# Fitting a nanobody to an XRE-family regulator

A protein surface that mixes greasy side chains with charged groups and exposed backbone poses a double problem: a binder must cover the former without leaving the latter short of hydrogen bonds. Our example is a DNA-binding transcriptional regulator from Bacillales with an XRE-family helix-turn-helix domain.

The target sequence, possibly one domain of the protein: MRHWLIIARTEGEVSFTQEEIATKVNVKRQYYGMIEKGTRTPSVSLAKRIANILNFNWVIFFDSKGNNMLLSEADLHRKSEYKSDIS

The starting nanobody: QVQLQESGGGVVGPGGSLRLACAFSGRTDGILGNAWFRQTPGEERDFVAAIGAKSGSPSYGDFVEGRFTITRDNAKNTVNLQMNFLKPEDTADYYCAALTKDPGGNLVAYWGQGTQVTVSS

Folding the sequences together gives this model.
């Protein structure tokens, strides 16, 4: 299940139904639904079209695991301080 | 840049209840939605629940089976997970997350540090 995609479709400045997105990118609603469920991976071309309509970076379709190990904001600031100590 | 802190984890007996809370702060105007995930050692994070920041519409993982309720309080910048009828298989670290869209259109997930829930017989 690509929960981030469902949220991007429903919670953006413009909210879309699955049917509306599917029509705009010229696929069947059922096929778009499989993309949201995670049982189908879109082509790069289709991923770019979906991302353009929903105004996000398409790369997340192919690297959704990259967020699994995100650090807290505190950890990110600690790494930034570390970098400042290098001469 | 969103900071998240979970609380409310603990040890309960089977059939018990817990209420998890997640406080979020920082640049909260870009949050599209909030979620709870859980993780047991050696496994990938498993989806528990999500809620839309605009719609307030909840969704749940299949294993929840009506036992959990996610809510969002915009005034307090919190997301809560009411967990009822807890089972030993619900034992995990529970993580809250916020899905954001930055000004450049990038979707970024921010995660809390986790809170342990242990259901022991």
């Amino acid at each position: 299940m690509r929960h981030w995609l469902i949220i991007a479709r429903t919670e953006g400045e413009v909210s879309f139904t699955q049917e509306e997105i599917a029509t705009k990118v010229n696929v069947k609603r059922q096929y778009y639904g499989m993309i949201e469920k995670g049982t189908r991976t879109p082509s790069v071309s289709l991923a770019k079209r979906i991302a353009n309509i929903l105004n996000f970076n398409w790369v997340i379709f192919f690297d959704s695991k990259g967020n699994n190990m995100l650090l807290s904001e505190a950890d990110l600031h600690r790494k930034s301080e570390y970098k400042s100590d290098i001469s | 840049q969103v900071q998240l802190q979970e609380s409310g984890g603990g040890v309960v007996g089977p059939g018990g209840s817990l209420r998890l809370a997640c406080a979020f702060s920082g640049r909260t105007d870009g949050i599209l939605g909030n979620a709870w995930f859980r993780q047991t050692p050696g496994e990938e994070r498993d989806f528990v629940a999500a809620i839309g920041a605009k719609s307030g519409s909840p969704s749940y993982g299949d294993f929840v089976e009506g036992r959990f309720t996610i809510t969002r309080d915009n005034a307090k910048n919190t997301v809560n997970l009411q967990m009822n009828f807890l089972k030993p298989e619900d034992t995990a670290d529970y993580y809250c997350a916020a899905l954001t869209k930055d000004p450049g259109g990038n979707l970024v997930a921010y995660w809390g540090q986790g809170t342990q829930v242990t259901v022991s017989s």

Every structure here is a model, and every binding effect is a prediction from scoring those models. Numbering is sequential along each chain, not an antibody scheme.

At the start, the nanobody's CDR2 loop grips target Glu11 through Lys54 and Ser55. In CDR3, Leu99 rests on target Trp4 and Ile7, and Leu107 on target Trp4, Phe56 and Ile60. All mutations are in the binder, and each mutant is built on and compared with the running best, initially this design.

## Leu99Ile and Gly105Lys

Together, Leu99Ile and Gly105Lys are predicted to boost binding greatly. In CDR3, Ile99 trades target Trp4 for Leu70 while keeping Ile7. Gly105 offered only a backbone hydrogen bond to target Asn57; lysine keeps it, hydrogen-bonds to target Asn55 and lies against Asn55 and Phe56. A long nonpolar stem with a polar tip plausibly suits this mixed patch. Both mutations carry forward.

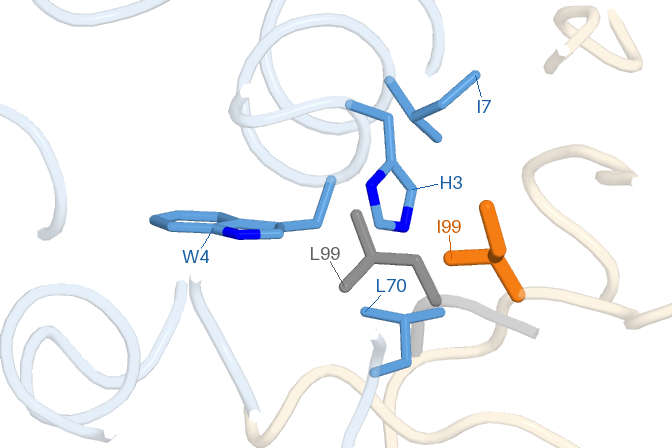
Leu99Ile near target Trp4, Ile7 and Leu70, with the old side chain gray, the new one orange and target residues blue. Only one of the repeated predictions is pictured each time, with dashes for its possible hydrogen bonds; the text follows the consensus of the predictions, so the two can differ.

## Gly104Asn and Val108Glu

The CDR3 pair Gly104Asn and Val108Glu scores level with the running best, which stays. Asn104 finds no steady partner where glycine grazed target Asn57. As the binder shifts, Glu108 brushes target Met69 instead of the stretch around Leu70. Neither position seems to bear much load.

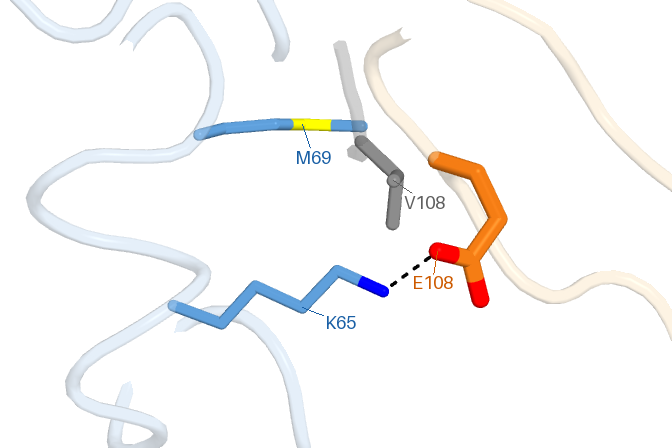
Val108Glu near target Lys65 and Met69, with the old binder overlaid on the new pose.

## Leu107Trp and Ala109Trp

The calculation disfavors Leu107Trp with Ala109Trp. Trp107 adds target Ala8 to leucine's partners, but Trp109 abandons target Leu70 and a backbone bond with Leu71 for Trp4 and Ile60. The binder moves and its Ile99 loses its packing, suggesting that two large rings crowd CDR3.

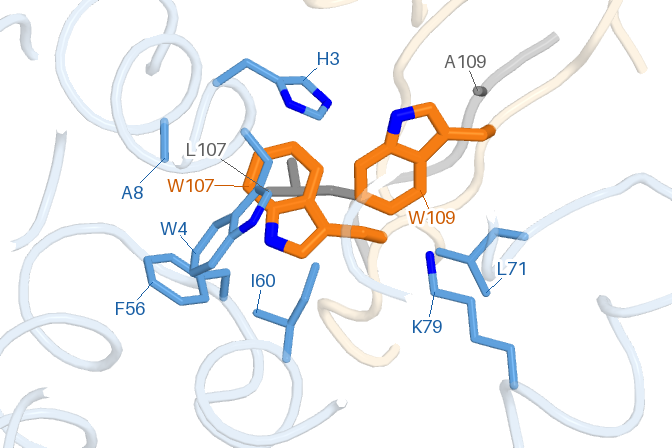
Leu107Trp and Ala109Trp among target Trp4, Ala8, Phe56 and Ile60.

## Ile99Pro and Lys101Asp

With Ile99Pro and Lys101Asp, the nanobody is far less likely to bind, by the model, and has no reliable placement. Ile99 covered target Ile7 and Leu70, and Lys101 bonded to the backbone of target Asn55. Proline restricts the loop and aspartate reverses a charge; either could be responsible.

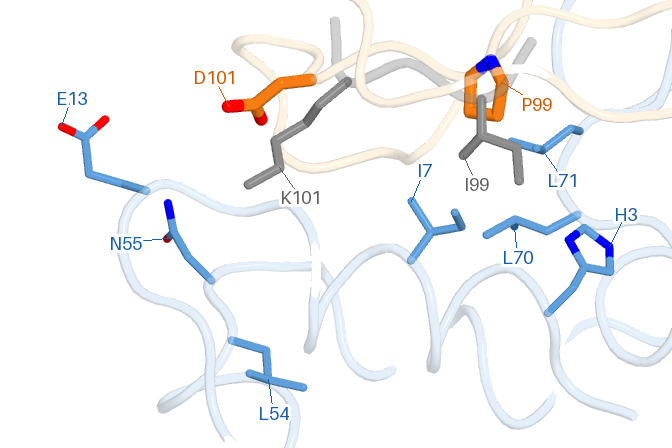
Ile99Pro and Lys101Asp with target Ile7, Leu54, Asn55 and Leu70.

## Leu32Asn and Tyr110His

Leu32Asn plus Tyr110His scores below the running best. In CDR1, asparagine replaces leucine's packing against target Glu11 with a hydrogen bond to its backbone, while CDR3 position 110 only skims target Glu73 either way. The new bond may not repay the lost nonpolar cover.

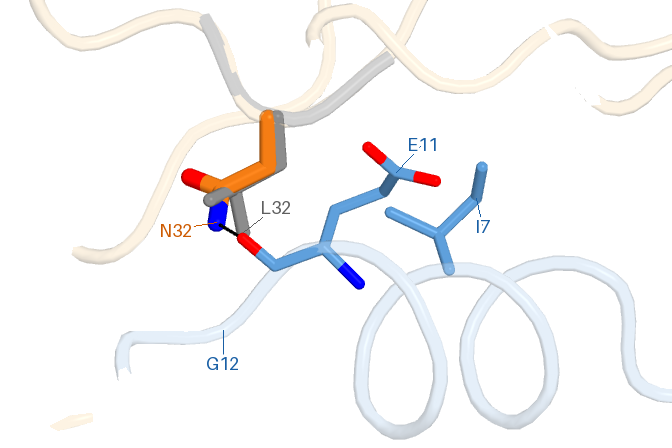
Leu32Asn beside target Ile7, Glu11 and Gly12.

## Leu32Val and Asp102Leu

Leu32Val and Asp102Leu are predicted to diminish binding. The shorter valine meets target Ile7 instead of Glu11, and CDR3's Leu102 reaches target Glu73 where aspartate had no stable contact. The cost may lie nearby, as binder Asn106 loses its bond to target Asn57 and binder Leu107 leaves Ile60.

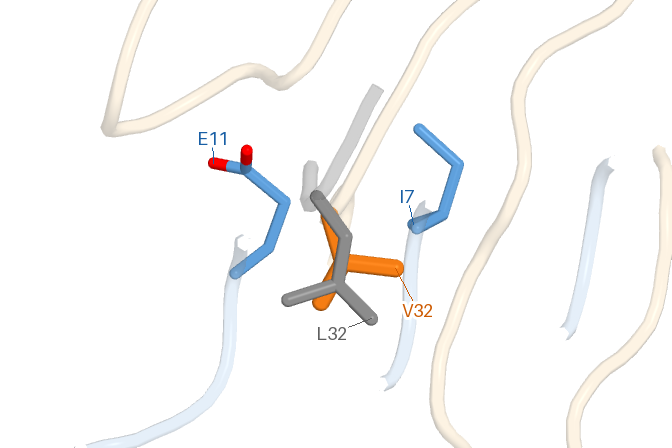
Leu32Val with target Ile7 and Glu11.

## Asn106Met and Ala109Ser

The model strongly disfavors Asn106Met with Ala109Ser. Methionine touches target Asn57 but cannot reproduce asparagine's hydrogen bond. Ser109 gives up alanine's contacts with target Leu70 and Leu71, and the binder shifts. CDR3 thus loses both polar and nonpolar support.

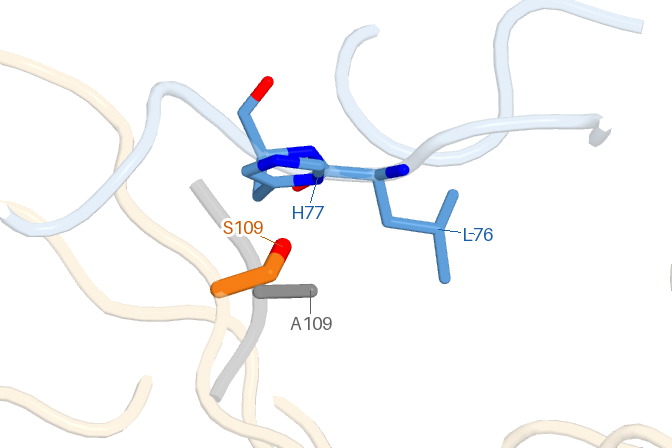
Ala109Ser near target Leu76 and His77, with the old binder superimposed on the new pose.

## Ala50Leu and Asn106Glu

Ala50Leu and Asn106Glu make the nanobody less likely to bind, by the model. In CDR2, Leu50 reaches target His3 and Ile7, which alanine did not. Glu106 still bonds to target Asn57 and exchanges Leu76 for Lys83. Although binder Phe47 leaves target Met1, the contacts offer no clear explanation.

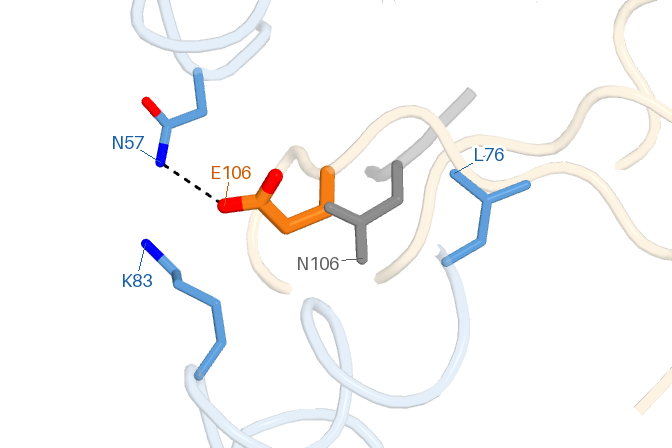
Asn106Glu with target Asn57, Leu76 and Lys83.

## Leu32Tyr and Val108Ser

Leu32Tyr with Val108Ser scores far below the running best. Tyrosine spreads beyond target Glu11 onto Ile7, Ala8 and Gly12, while Ser108 retains only a glancing touch on target Ser72. The binder shifts, losing framework contacts and the bond from its Lys101 to target Asn55. The ring may gain its contacts by displacing others.

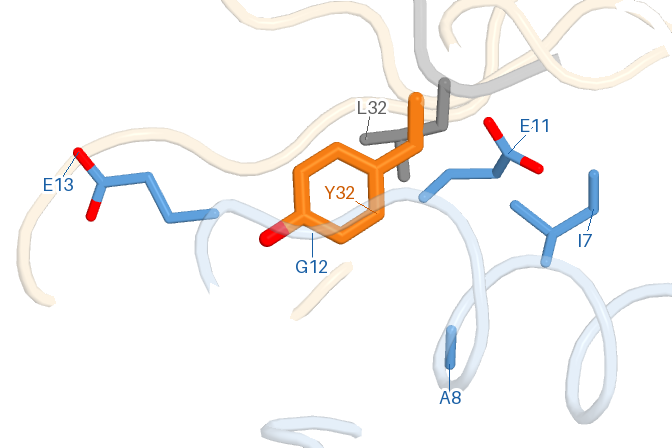
Leu32Tyr against target Ile7, Ala8, Glu11 and Gly12.

## Ser55Thr and Ile99Leu

Ser55Thr and Ile99Leu are favored by the calculation. Threonine keeps serine's hydrogen bonds to target Glu11 and adds packing, presumably through its methyl group. Restored Leu99 returns from target Leu70 to Trp4, still touching Ile7. In the adjusted pose, binder Phe37 covers target Leu70 and Leu71.

This mutant becomes the running best. With position 99 restored, the earlier gain seems more likely to have come from Lys105, though that mutation is never tested alone.

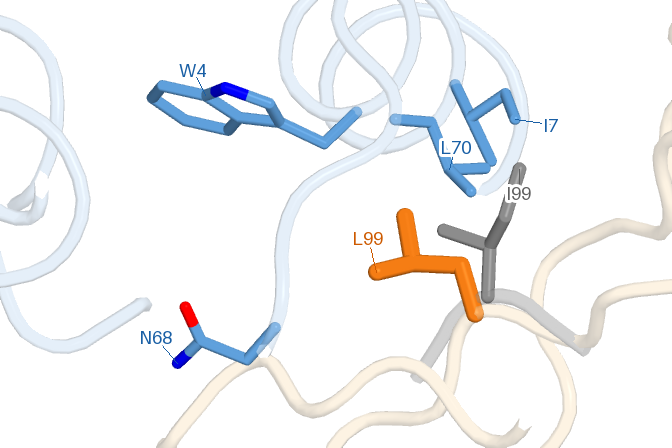
Ile99Leu among target Trp4, Ile7 and Leu70, with the old binder overlaid on the new pose.

## Gly104Asn and Lys105Leu

Gly104Asn paired with Lys105Leu is predicted to diminish binding. Asn104 merely grazes target Asn57, and the pose shifts. Leu105 preserves lysine's packing and backbone bond but lacks a polar tip for target Asn55, a plausible source of the loss.

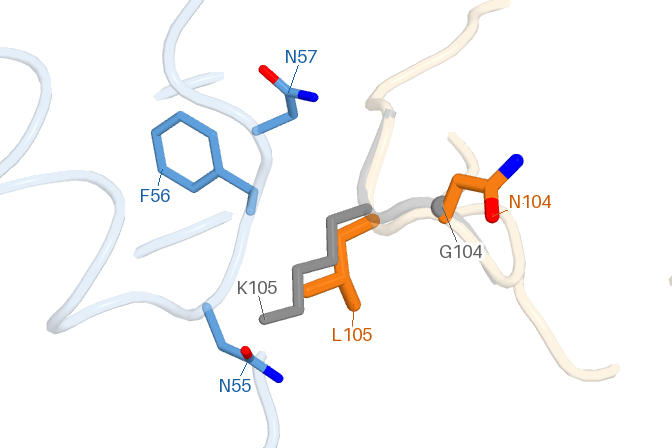
Lys105Leu and Gly104Asn by target Asn55, Phe56 and Asn57, with the old binder overlaid on the new pose.

## Gly33Ala and Lys105Leu

Gly33Ala with Lys105Leu scores below the running best. In CDR1, alanine turns a faint contact with target Ile7 into real packing, yet Leu105 again forfeits the bond to target Asn55. The repeated result suggests that lysine's amino group matters.

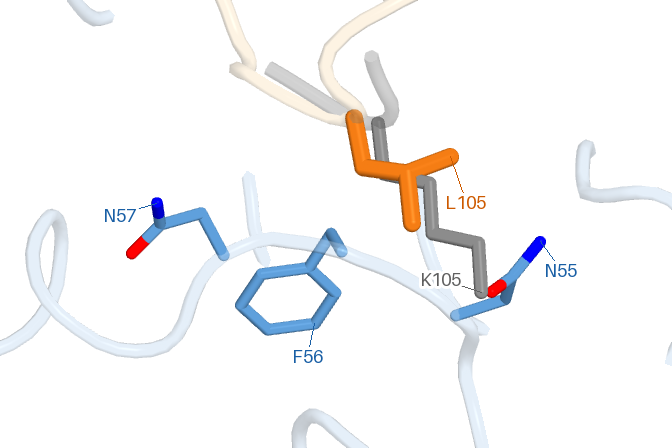
Lys105Leu alongside target Asn55, Phe56 and Asn57.

## Gly56Gln and Asn106Pro

The calculation heavily disfavors Gly56Gln with Asn106Pro. CDR2's Gly56 sat just within reach of target Glu11, and Asn106 bonded to target Asn57; neither replacement holds a contact. The binder moves and its Lys105 loses target Asn55, perhaps because proline reshapes the loop next door.

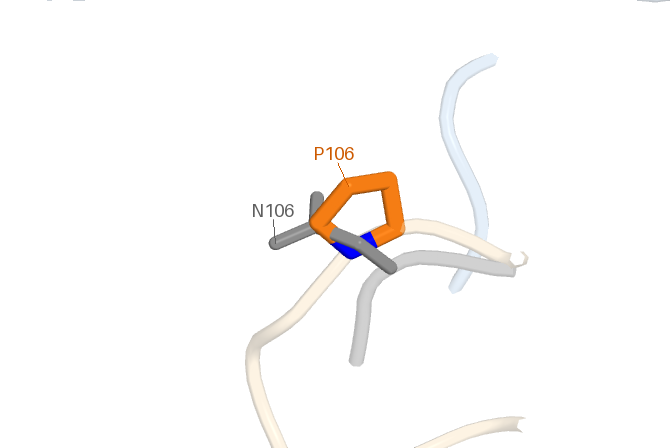
Asn106Pro, with the old binder overlaid on the new pose and no target residue close enough to draw.

## Gly52Leu and Gly56Thr

Gly52Leu and Gly56Thr leave the nanobody much less likely to bind, by the model, with no dependable pose. Both CDR2 glycines lightly touched target Glu11. Glycine needs little space and permits unusual backbone angles, either of which this loop may require.

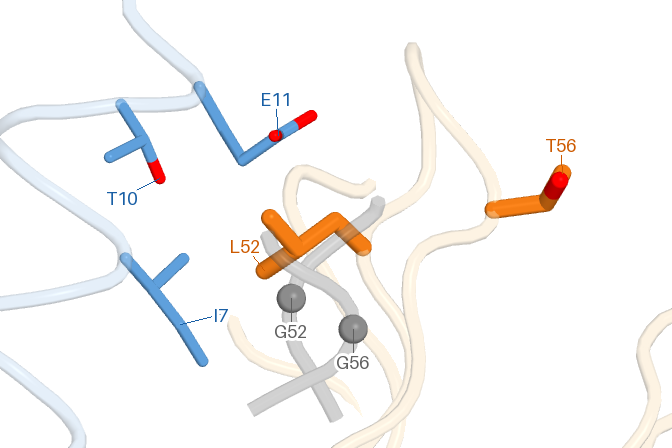
Gly52Leu and Gly56Thr near target Ile7, Thr10 and Glu11.

## Leu32Val and Thr55Tyr

Leu32Val plus Thr55Tyr is predicted to diminish binding sharply. Valine again leaves target Glu11 for Ile7. Tyrosine reaches target Ser15 and keeps the backbone bond to Glu11, but loses threonine's side-chain bond. Binder Lys54 also loses part of its grip as the pose changes, suggesting that a small hydroxyl fits position 55 better.

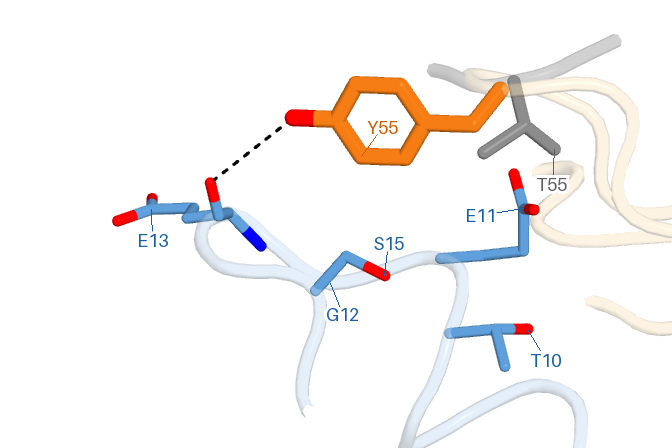
Thr55Tyr beside target Glu11, Gly12, Glu13 and Ser15.

## Leu32Lys and Gly52Ala

Leu32Lys with Gly52Ala falls far below the running best in the calculation, and no convincing complex emerges. Both original residues bordered target Glu11. Lysine might seem a natural partner for glutamate, but any attraction appears insufficient here, and even a methyl at position 52 may intrude.

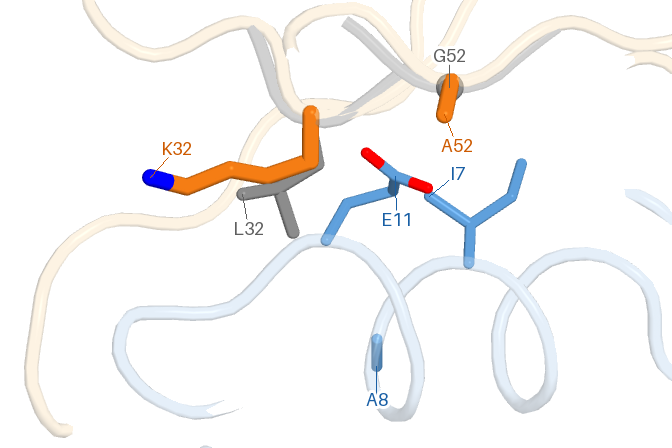
Leu32Lys and Gly52Ala near target Ile7, Ala8 and Glu11, with the mutant overlaid on the earlier pose.

## Gly52Asn and Lys105Leu

Gly52Asn and Lys105Leu are strongly disfavored by the calculation, which cannot place the binder with confidence. The mutations alter the contacts at target Glu11 and Asn55, respectively. Other Leu105 mutants kept a pose, whereas every replacement of Gly52 lacks one, pointing toward the glycine.

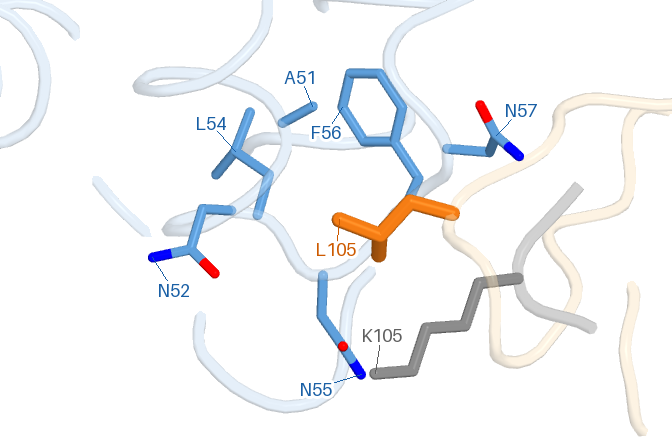
Lys105Leu near target Asn55, Phe56 and Asn57, with the mutant overlaid on the earlier pose.

## Gly56Val and Ala97Gly

Gly56Val with Ala97Gly is less likely to bind, by the model. Val56 loses a light touch on target Glu11, and Gly97, at the base of CDR3, loses one on target Leu70. The binder shifts and its Phe37 leaves target Leu70 and Leu71, so these peripheral residues may help position others.

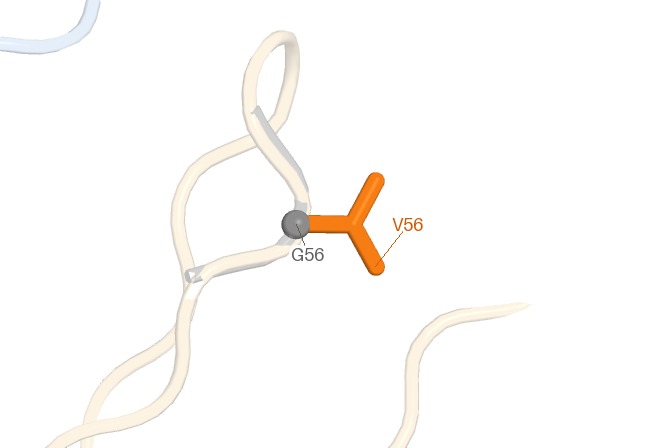
Gly56Val, with the old binder overlaid on the new pose and no target residue within drawing range.

## Leu32Asn and Thr55Arg

Leu32Asn and Thr55Arg are predicted to diminish binding greatly, leaving no trustworthy pose. Leucine packed against target Glu11, and threonine both packed and hydrogen-bonded there. Arginine offers a complementary charge but may be too long for that arrangement.

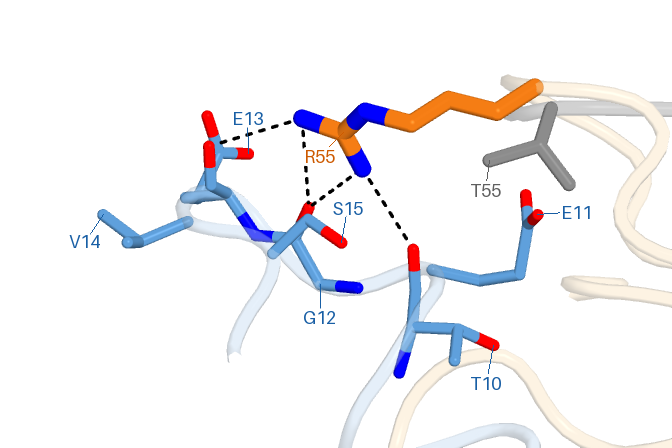
Thr55Arg by target Thr10, Glu11, Glu13 and Ser15.

## What this target wants

The best design overall carries Ser55Thr and Gly105Lys, has a confidently modelled interface and scores far above the start.

Its sequence: QVQLQESGGGVVGPGGSLRLACAFSGRTDGILGNAWFRQTPGEERDFVAAIGAKTGSPSYGDFVEGRFTITRDNAKNTVNLQMNFLKPEDTADYYCAALTKDPGKNLVAYWGQGTQVTVSS

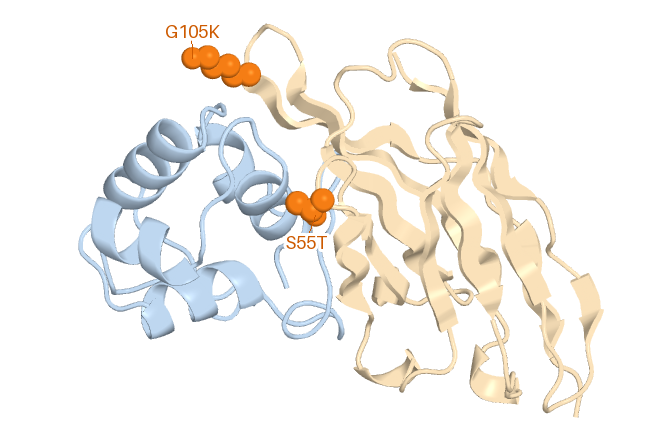
The final complex, with the target pale blue, the binder pale orange and side chains that differ from the start as orange spheres.

Because mutations come in pairs, single-position preferences remain inferences. Around target Glu11, the predictions favor a close fit: leucine at binder position 32, a small hydroxyl at 55 and glycines at 52 and 56, with Lys54 bonding to the backbone of target Gly12 and Glu13.

On the target's nonpolar surface, they favor binder Leu99 and Leu107 over Trp4 and its neighbors, and the framework's aromatic Phe37, Phe47 and Trp111 against target His3, Leu70 and Leu71. Along target Asn55 to Asn57, they favor hydrogen-bonding side chains from binder Lys101, Lys105 and Asn106.

The predictions argue against enlarging the CDR2 glycines, putting prolines at 99 or 106, crowding the interface with new rings, and trading a hydrogen-bonding tip for a purely greasy one.